Q: What surface does the binder cover? The target is a coil-containing protein from Caudoviricetes: MSKWFATISCGNGMTKWELIEEPDYDSAEKWAREDCIDFASSYGYYQDLDHFGDYDQLYREDSWCDGEEDYMDIAELDYFVVEYDPEEHDGYL

The starting antibody Fv is: VH: EVQLVESGGGLVQPGGSLRLSCVASGFTFSRNSMNWVRQAPGKGLEWLSYILPDGDTTYYADSVKGRFTISRDNAKNSMYLQMNSLRAEDTAVYYCVRRGSYVYLYGDVYLDDSWGQGTLVTVSS VL: DIVMTQSPLSLPVTPGEPASISCRSSQSLTIGSDSFLDWYLQKPGQSPQLLIYLASNRASGVPDRFSGSGSGTDFTLKISRVEAEDVGVYYCMQPRRGRTFGQGTRLEIK

A: It covers the strand around W17 and L19, the loop before it, and helical patches around F39 and Y92. H: and L: mark the antibody's heavy and light chains, each numbered sequentially; target residues have no prefix. All structures and binding outcomes here are computed predictions, not measurements.

Q: H:V103 rests on F39, L:P95 grazes D90 and G91, and L:R97 forms salt bridges with E87 and D90. Do H:V103Y, L:P95L and L:R97N raise, lower or preserve binding?

A: They roughly preserve predicted binding, so the starting design remains the current lead. The tyrosine only brushes T15, K16 and Y43, the asparagine loses the salt bridges, and H:Y106 leaves N12. The leucine packs against G91, perhaps compensating.

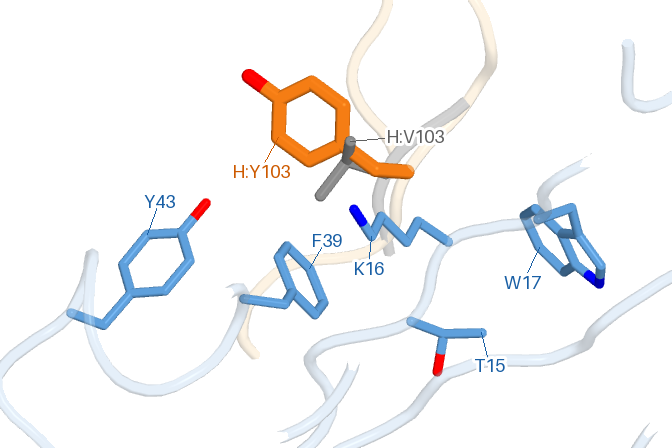
H:V103Y near T15, K16, F39 and Y43, with the old side chain gray, the new one orange and target residues blue. The close-ups each come from a single predicted structure, whose polar contacts are dashed; the text goes by what most predictions agree on, which may be fewer bonds.

Q: H:R31 pairs with E18 and D35 and lies against W31; H:L52 packs on L19, which H:P53 grazes. Are H:R31I, H:L52T and H:P53L likely to make the binder stickier?

A: No, it is predicted to be far less sticky, with no reliable placement on the target. Isoleucine cannot form arginine's salt bridges, one possible cause.

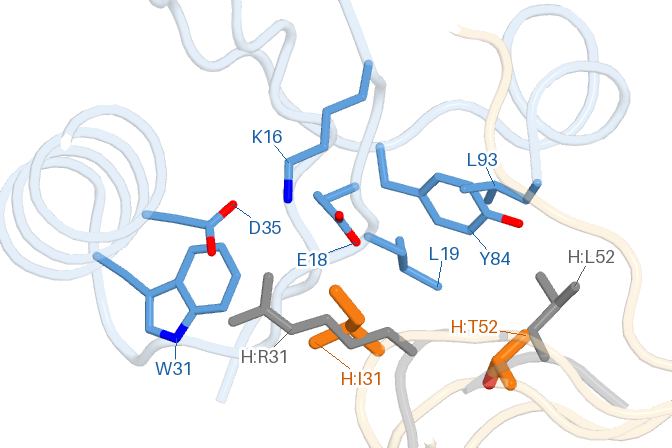
H:R31I and H:L52T with E18, L19, W31 and D35.

Q: L:R99 hydrogen-bonds to the L93 backbone, and H:L52 sits on L19. Do H:L52R and L:R99Q cost us anything?

A: Yes, much predicted binding is lost, and no convincing complex emerges. A charge may be unwelcome against greasy L19, though the glutamine could also contribute.

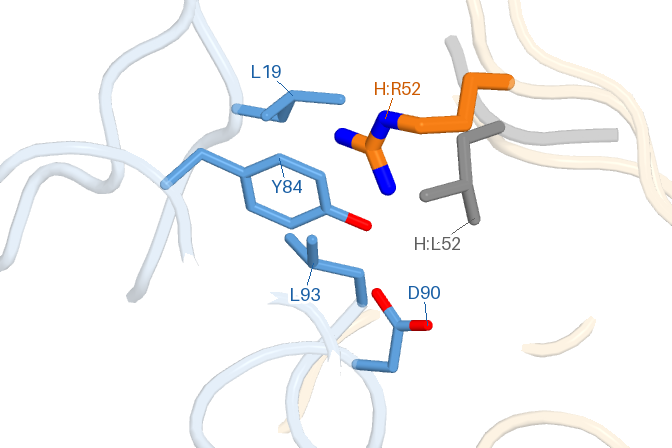
H:L52R with L19, Y84, D90 and L93.

Q: In CDR-H3, H:Y104 touches W17 and H:Y106 touches N12, while their backbones bond to T15 and G13. Does the H:Y104V, H:Y106F mutant bind more tightly?

A: Yes, it is predicted to, and it becomes the current lead. Both backbone bonds persist, while the valine adds packing on T15 and the phenylalanine on M14. Valine favors extended backbones and phenylalanine suits methionine's nonpolar side chain, so either may help along this strand edge.

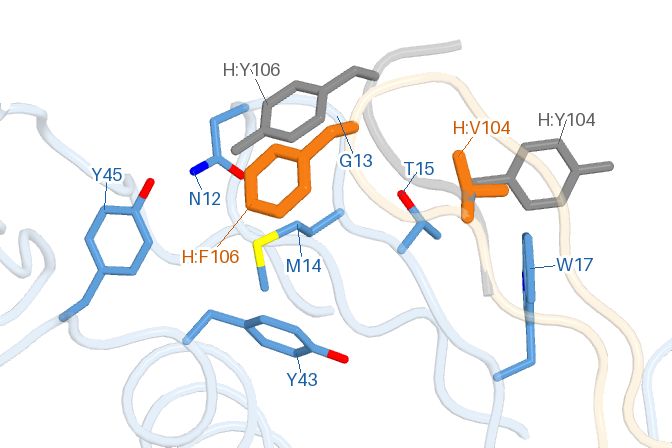
H:Y104V and H:Y106F along N12, G13, M14, T15 and W17.

Q: In the current lead, H:L52 touches L19 and L93, H:D56 pairs with K3 near E21, and H:L105 covers F39 and Y43. Would you keep or drop H:L52S, H:D56W and H:L105G?

A: Either way; predicted binding hardly moves, so the current lead stays. The binder shifts, serine just reaches L19, glycine has no lasting contact, and the H:R31–E18 and H:Y50–D90 links disappear. Tryptophan packs against E21 without aspartate's repulsion, possibly offsetting those losses.

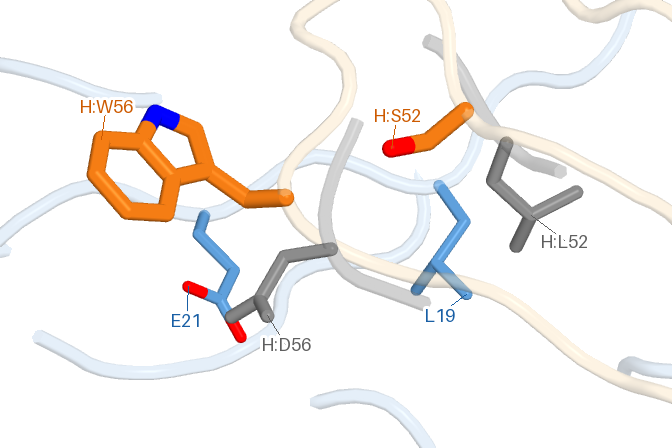
H:L52S and H:D56W with L19 and E21.

Q: H:R31 bridges to E18 and D35, H:D54 pairs with K3 beside L19 and E21, and L:R99 bonds to L93. Does the H:R31I, H:D54Y, L:R99W mutant gain or lose affinity?

A: It loses a great deal of predicted affinity and finds no dependable pose. Every replacement removes a charge that has a polar partner, so any could be responsible.

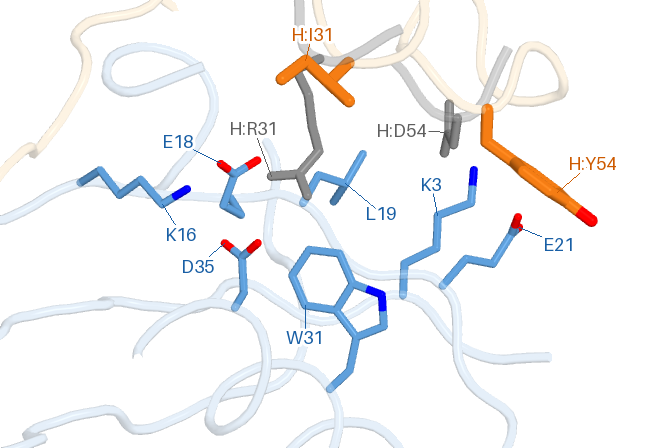
H:R31I and H:D54Y with K3, E18, L19, E21 and D35.

Q: H:Y102 lies against W17 and Y92, H:L52 against L19 and L93, and H:D54 pairs with K3. What do H:L52F, H:D54E and H:Y102F do to binding?

A: They lower predicted binding sharply, leaving the pose uncertain. These are conservative replacements, and the contacts offer no clear explanation.

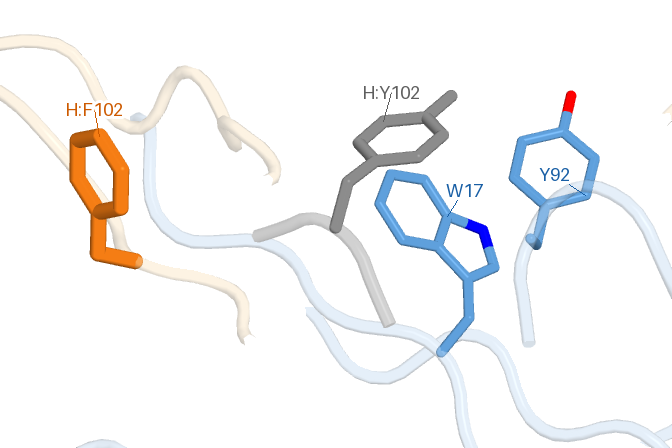
H:Y102F with W17 and Y92.

Q: H:S33 grazes L93, H:Y102 meets W17 and Y92, and H:L105 meets F39 and Y43. Would H:S33D, H:Y102F and H:L105G make it stickier?

A: No, far less sticky in the prediction, with no trustworthy pose. H:L105G was tolerated in another combination, so suspicion falls on H:Y102F or on aspartate approaching L93 on an acidic target.

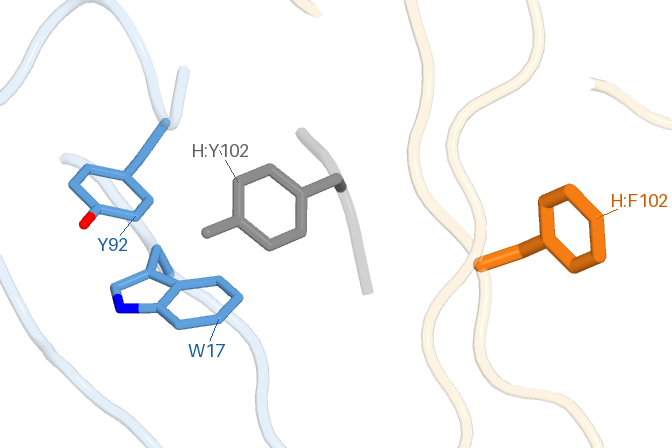
H:Y102F beside W17 and Y92.

Q: Is there a cost to H:R31M with H:Y102L, replacing the partner of E18 and D35 and the ring against W17 and Y92?

A: Yes, a large predicted loss, without a credible complex. Methionine approaches arginine's length but lacks its charge, which may matter beside those acids; the leucine's effect cannot be separated here.

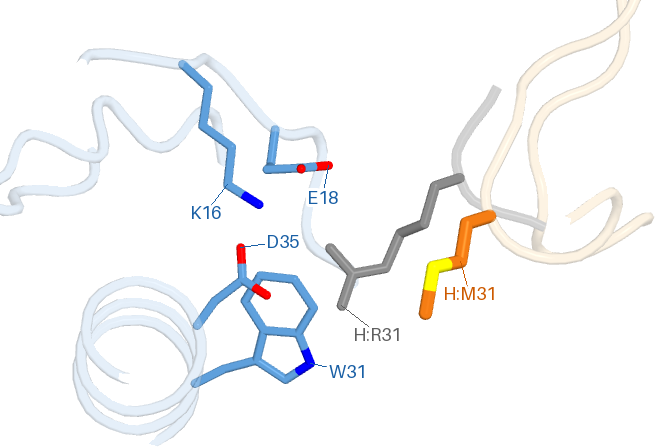
H:R31M with K16, E18, W31 and D35.

Q: H:D54 pairs with K3, H:Y102 contacts W17 and Y92, and L:P95 skims D90 and G91. Do H:D54K, H:Y102N and L:P95A give tighter binding than the current lead?

A: No, predicted binding is much weaker and the placement unresolved. Lysine could repel K3, and small, polar asparagine may cover the aromatic rings poorly.

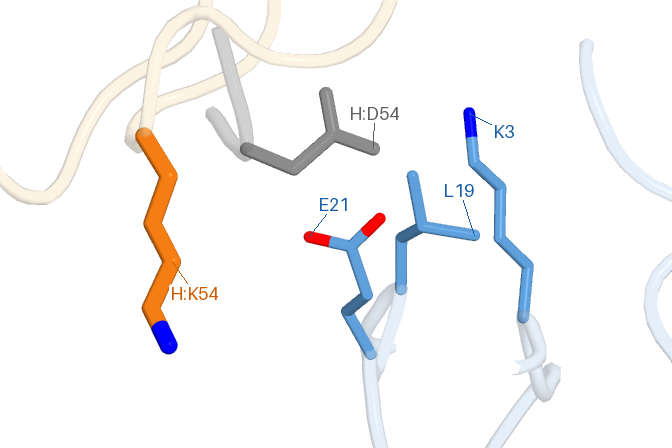
H:D54K with K3, L19 and E21.

Q: H:L52 touches L19 and L93, H:Y102 touches W17 and Y92, and L:D34 packs on and hydrogen-bonds to Y92. Keep or drop H:L52F, H:Y102L and L:D34N?

A: Keep them; predicted binding improves, making this the current lead. Phenylalanine also reaches D90, leucine retains its packing and adds a backbone bond to Y92, and H:T57 now touches L19. Asparagine keeps the Y92 hydrogen bond while shedding a negative charge, which plausibly suits an acidic target. H:L52F and H:Y102L both appeared in weaker mutants, so their companions there, or the combinations, look more suspect.

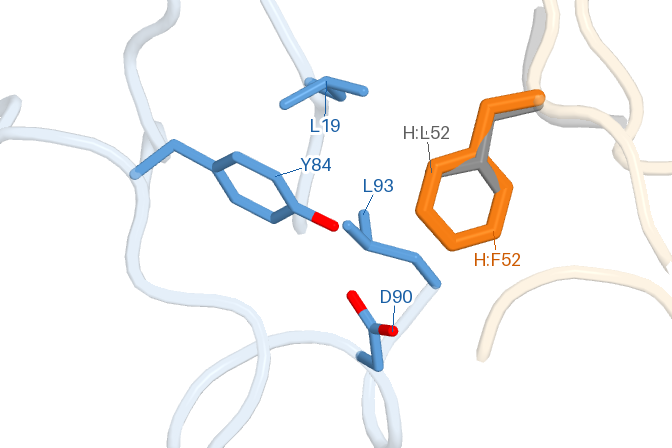
H:L52F with L19, Y84, D90 and L93.

Q: Now H:F52 covers L19, D90 and L93, H:L102 holds W17 and Y92, and H:F106 bonds to G13 and touches M14 and Y43. Do H:F52L, H:L102Y and H:F106G gain or lose affinity?

A: Predicted affinity falls steeply. The binder sits differently, with leucine on S41, tyrosine on S42 and Y43, and glycine making no stable contact. The two reversions restore residues from earlier leads, so losing the H:F106 ring is the likelier cause.

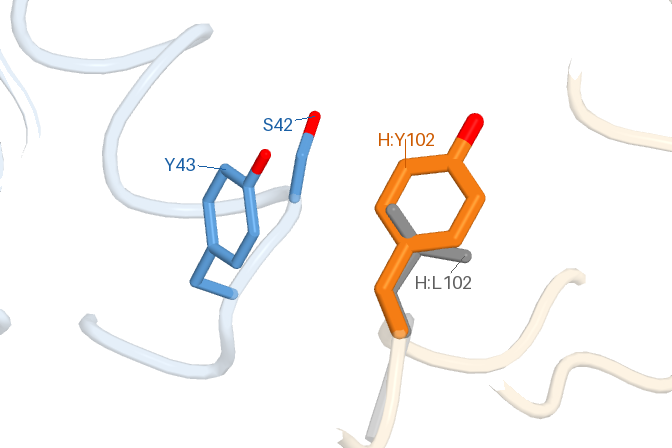
H:L102Y with S42 and Y43.

Q: H:S33 brushes L93, H:Y50 hydrogen-bonds to D90, and H:G107 bonds backbone to backbone with G13. Do H:S33L, H:Y50L and H:G107W raise, lower or preserve binding?

A: They greatly lower it in the prediction, and no pose is convincing. Leucine cannot reproduce tyrosine's bond to D90, and tryptophan may crowd the close approach to G13.

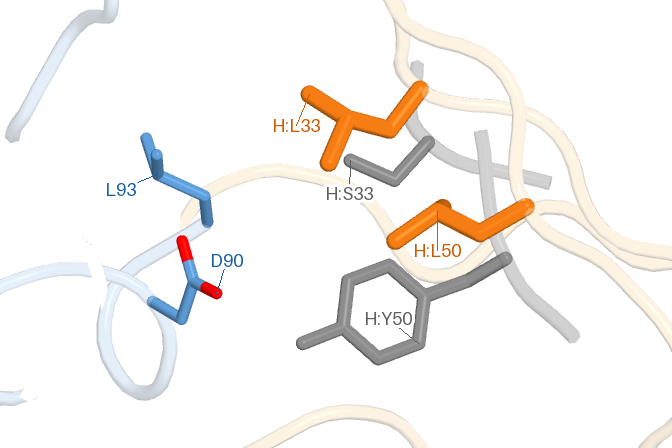
H:S33L and H:Y50L with D90 and L93.

Q: H:G107 bonds to G13, and L:I31 leans on E88. Is the H:G107W, L:I31V mutant likely to be stickier?

A: No, it is expected to be far less sticky. Valine still touches E88, whereas tryptophan packs on N12 and loses the G13 bond. That suggests the loop needs glycine's small size or flexibility here.

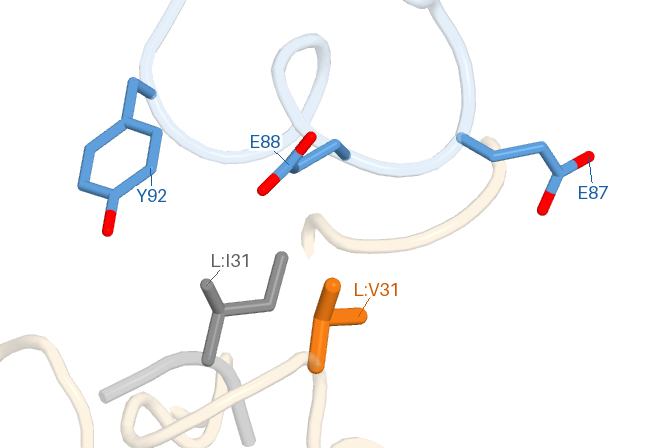
L:I31V with E87, E88 and Y92.

Q: H:D54 now lies against E21, H:G107 bonds to G13, and L:F36 rests on G91 and Y92. Do H:D54E, H:G107D and L:F36M cost anything?

A: Yes, predicted binding drops heavily, with no settled pose. Glutamate could bring its charge nearer E21, aspartate could strain the glycine position, and methionine gives up a flat ring against Y92.

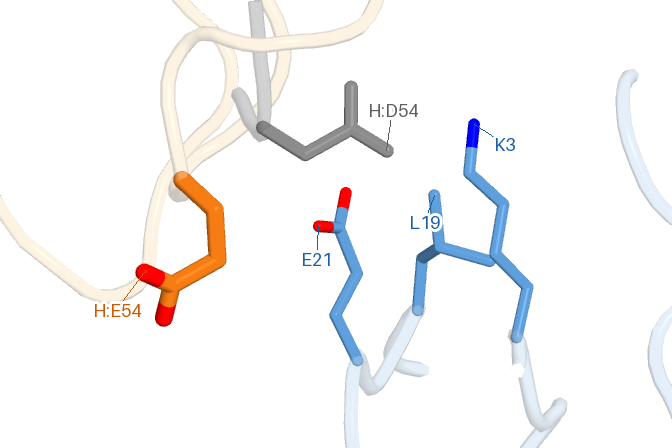
H:D54E with K3, L19 and E21.

Q: H:V104 packs on T15 and W17, L:P95 skims D90 and G91, and L:R96 bonds to the E87 and G91 backbones. Does the H:V104Y, L:P95A, L:R96L mutant bind more tightly?

A: No, it is modelled as much weaker and cannot be placed reliably. The starting design accommodated that tyrosine, so the light-chain replacements seem likelier causes, perhaps through lost loop rigidity or lost charge near E87.

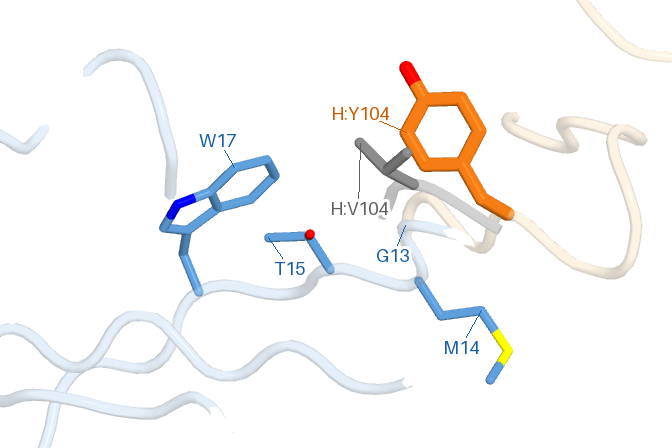
H:V104Y with G13, M14, T15 and W17.

Q: H:V109 and H:D113 have no persistent target contact, while L:I31 touches E88. Would you keep H:V109L, H:D113V and L:I31V?

A: Keep them; predicted binding improves, and this becomes the current lead. The heavy-chain replacements still make no lasting contact, L:V31 only grazes E88 and Y92, and H:F106 regains N12. These contacts explain little; a change in loop shape or charge might contribute.

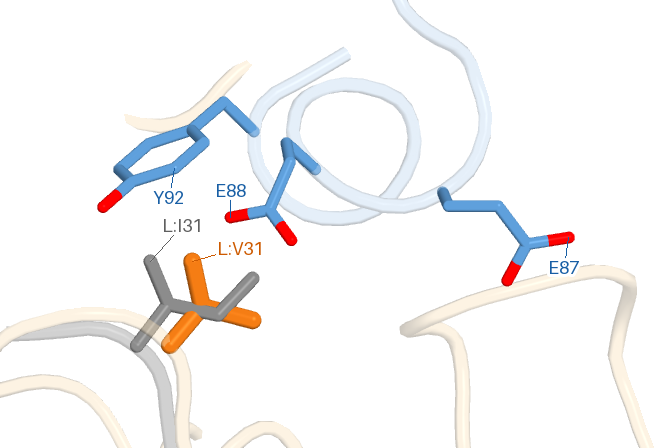
L:I31V beside E87, E88 and Y92.

Q: Which design is best overall?

A: That last mutant, carrying H:L52F, H:Y102L, H:Y104V, H:Y106F, H:V109L, H:D113V, L:I31V and L:D34N. It is predicted to bind far better than the start, with moderate confidence in its interface: VH: EVQLVESGGGLVQPGGSLRLSCVASGFTFSRNSMNWVRQAPGKGLEWLSYIFPDGDTTYYADSVKGRFTISRDNAKNSMYLQMNSLRAEDTAVYYCVRRGSLVVLFGDLYLDVSWGQGTLVTVSS VL: DIVMTQSPLSLPVTPGEPASISCRSSQSLTVGSNSFLDWYLQKPGQSPQLLIYLASNRASGVPDRFSGSGSGTDFTLKISRVEAEDVGVYYCMQPRRGRTFGQGTRLEIK

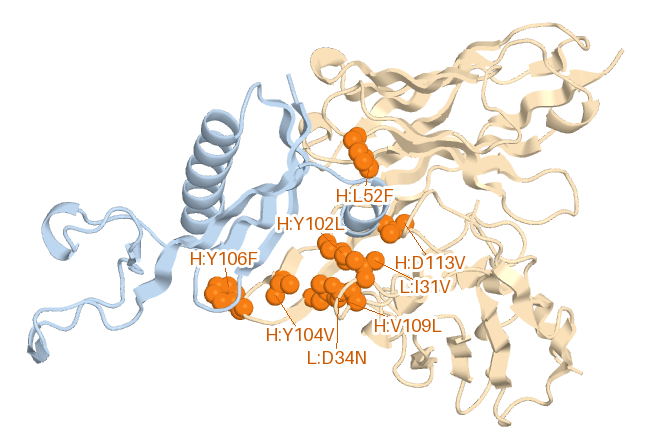
The final complex, target pale blue and binder pale orange, with side chains differing from the start as orange spheres.

Q: What does this target want from a binder?

A: The predictions favor a CDR-H3 whose backbone pairs with G13, T15 and Y92, with nonpolar side chains alongside: H:L102 and H:V104 on W17, H:F106 on M14 and Y43, and glycine at H:107. They also favor H:F52 over L19 and L93, L:F36 against Y92, and hydrogen bonds from H:Y50 to D90 and L:N34 to Y92. H:R31 supplies positive charge for E18 and D35, as L:R96 does for E87.

H:103, H:105, H:56 and L:97 look more forgiving. The predictions argue against removing H:R31, replacing H:D54 or H:G107, stripping the H:106 ring, or putting a charge at H:52. Since every mutant combines replacements, these individual preferences remain inferences.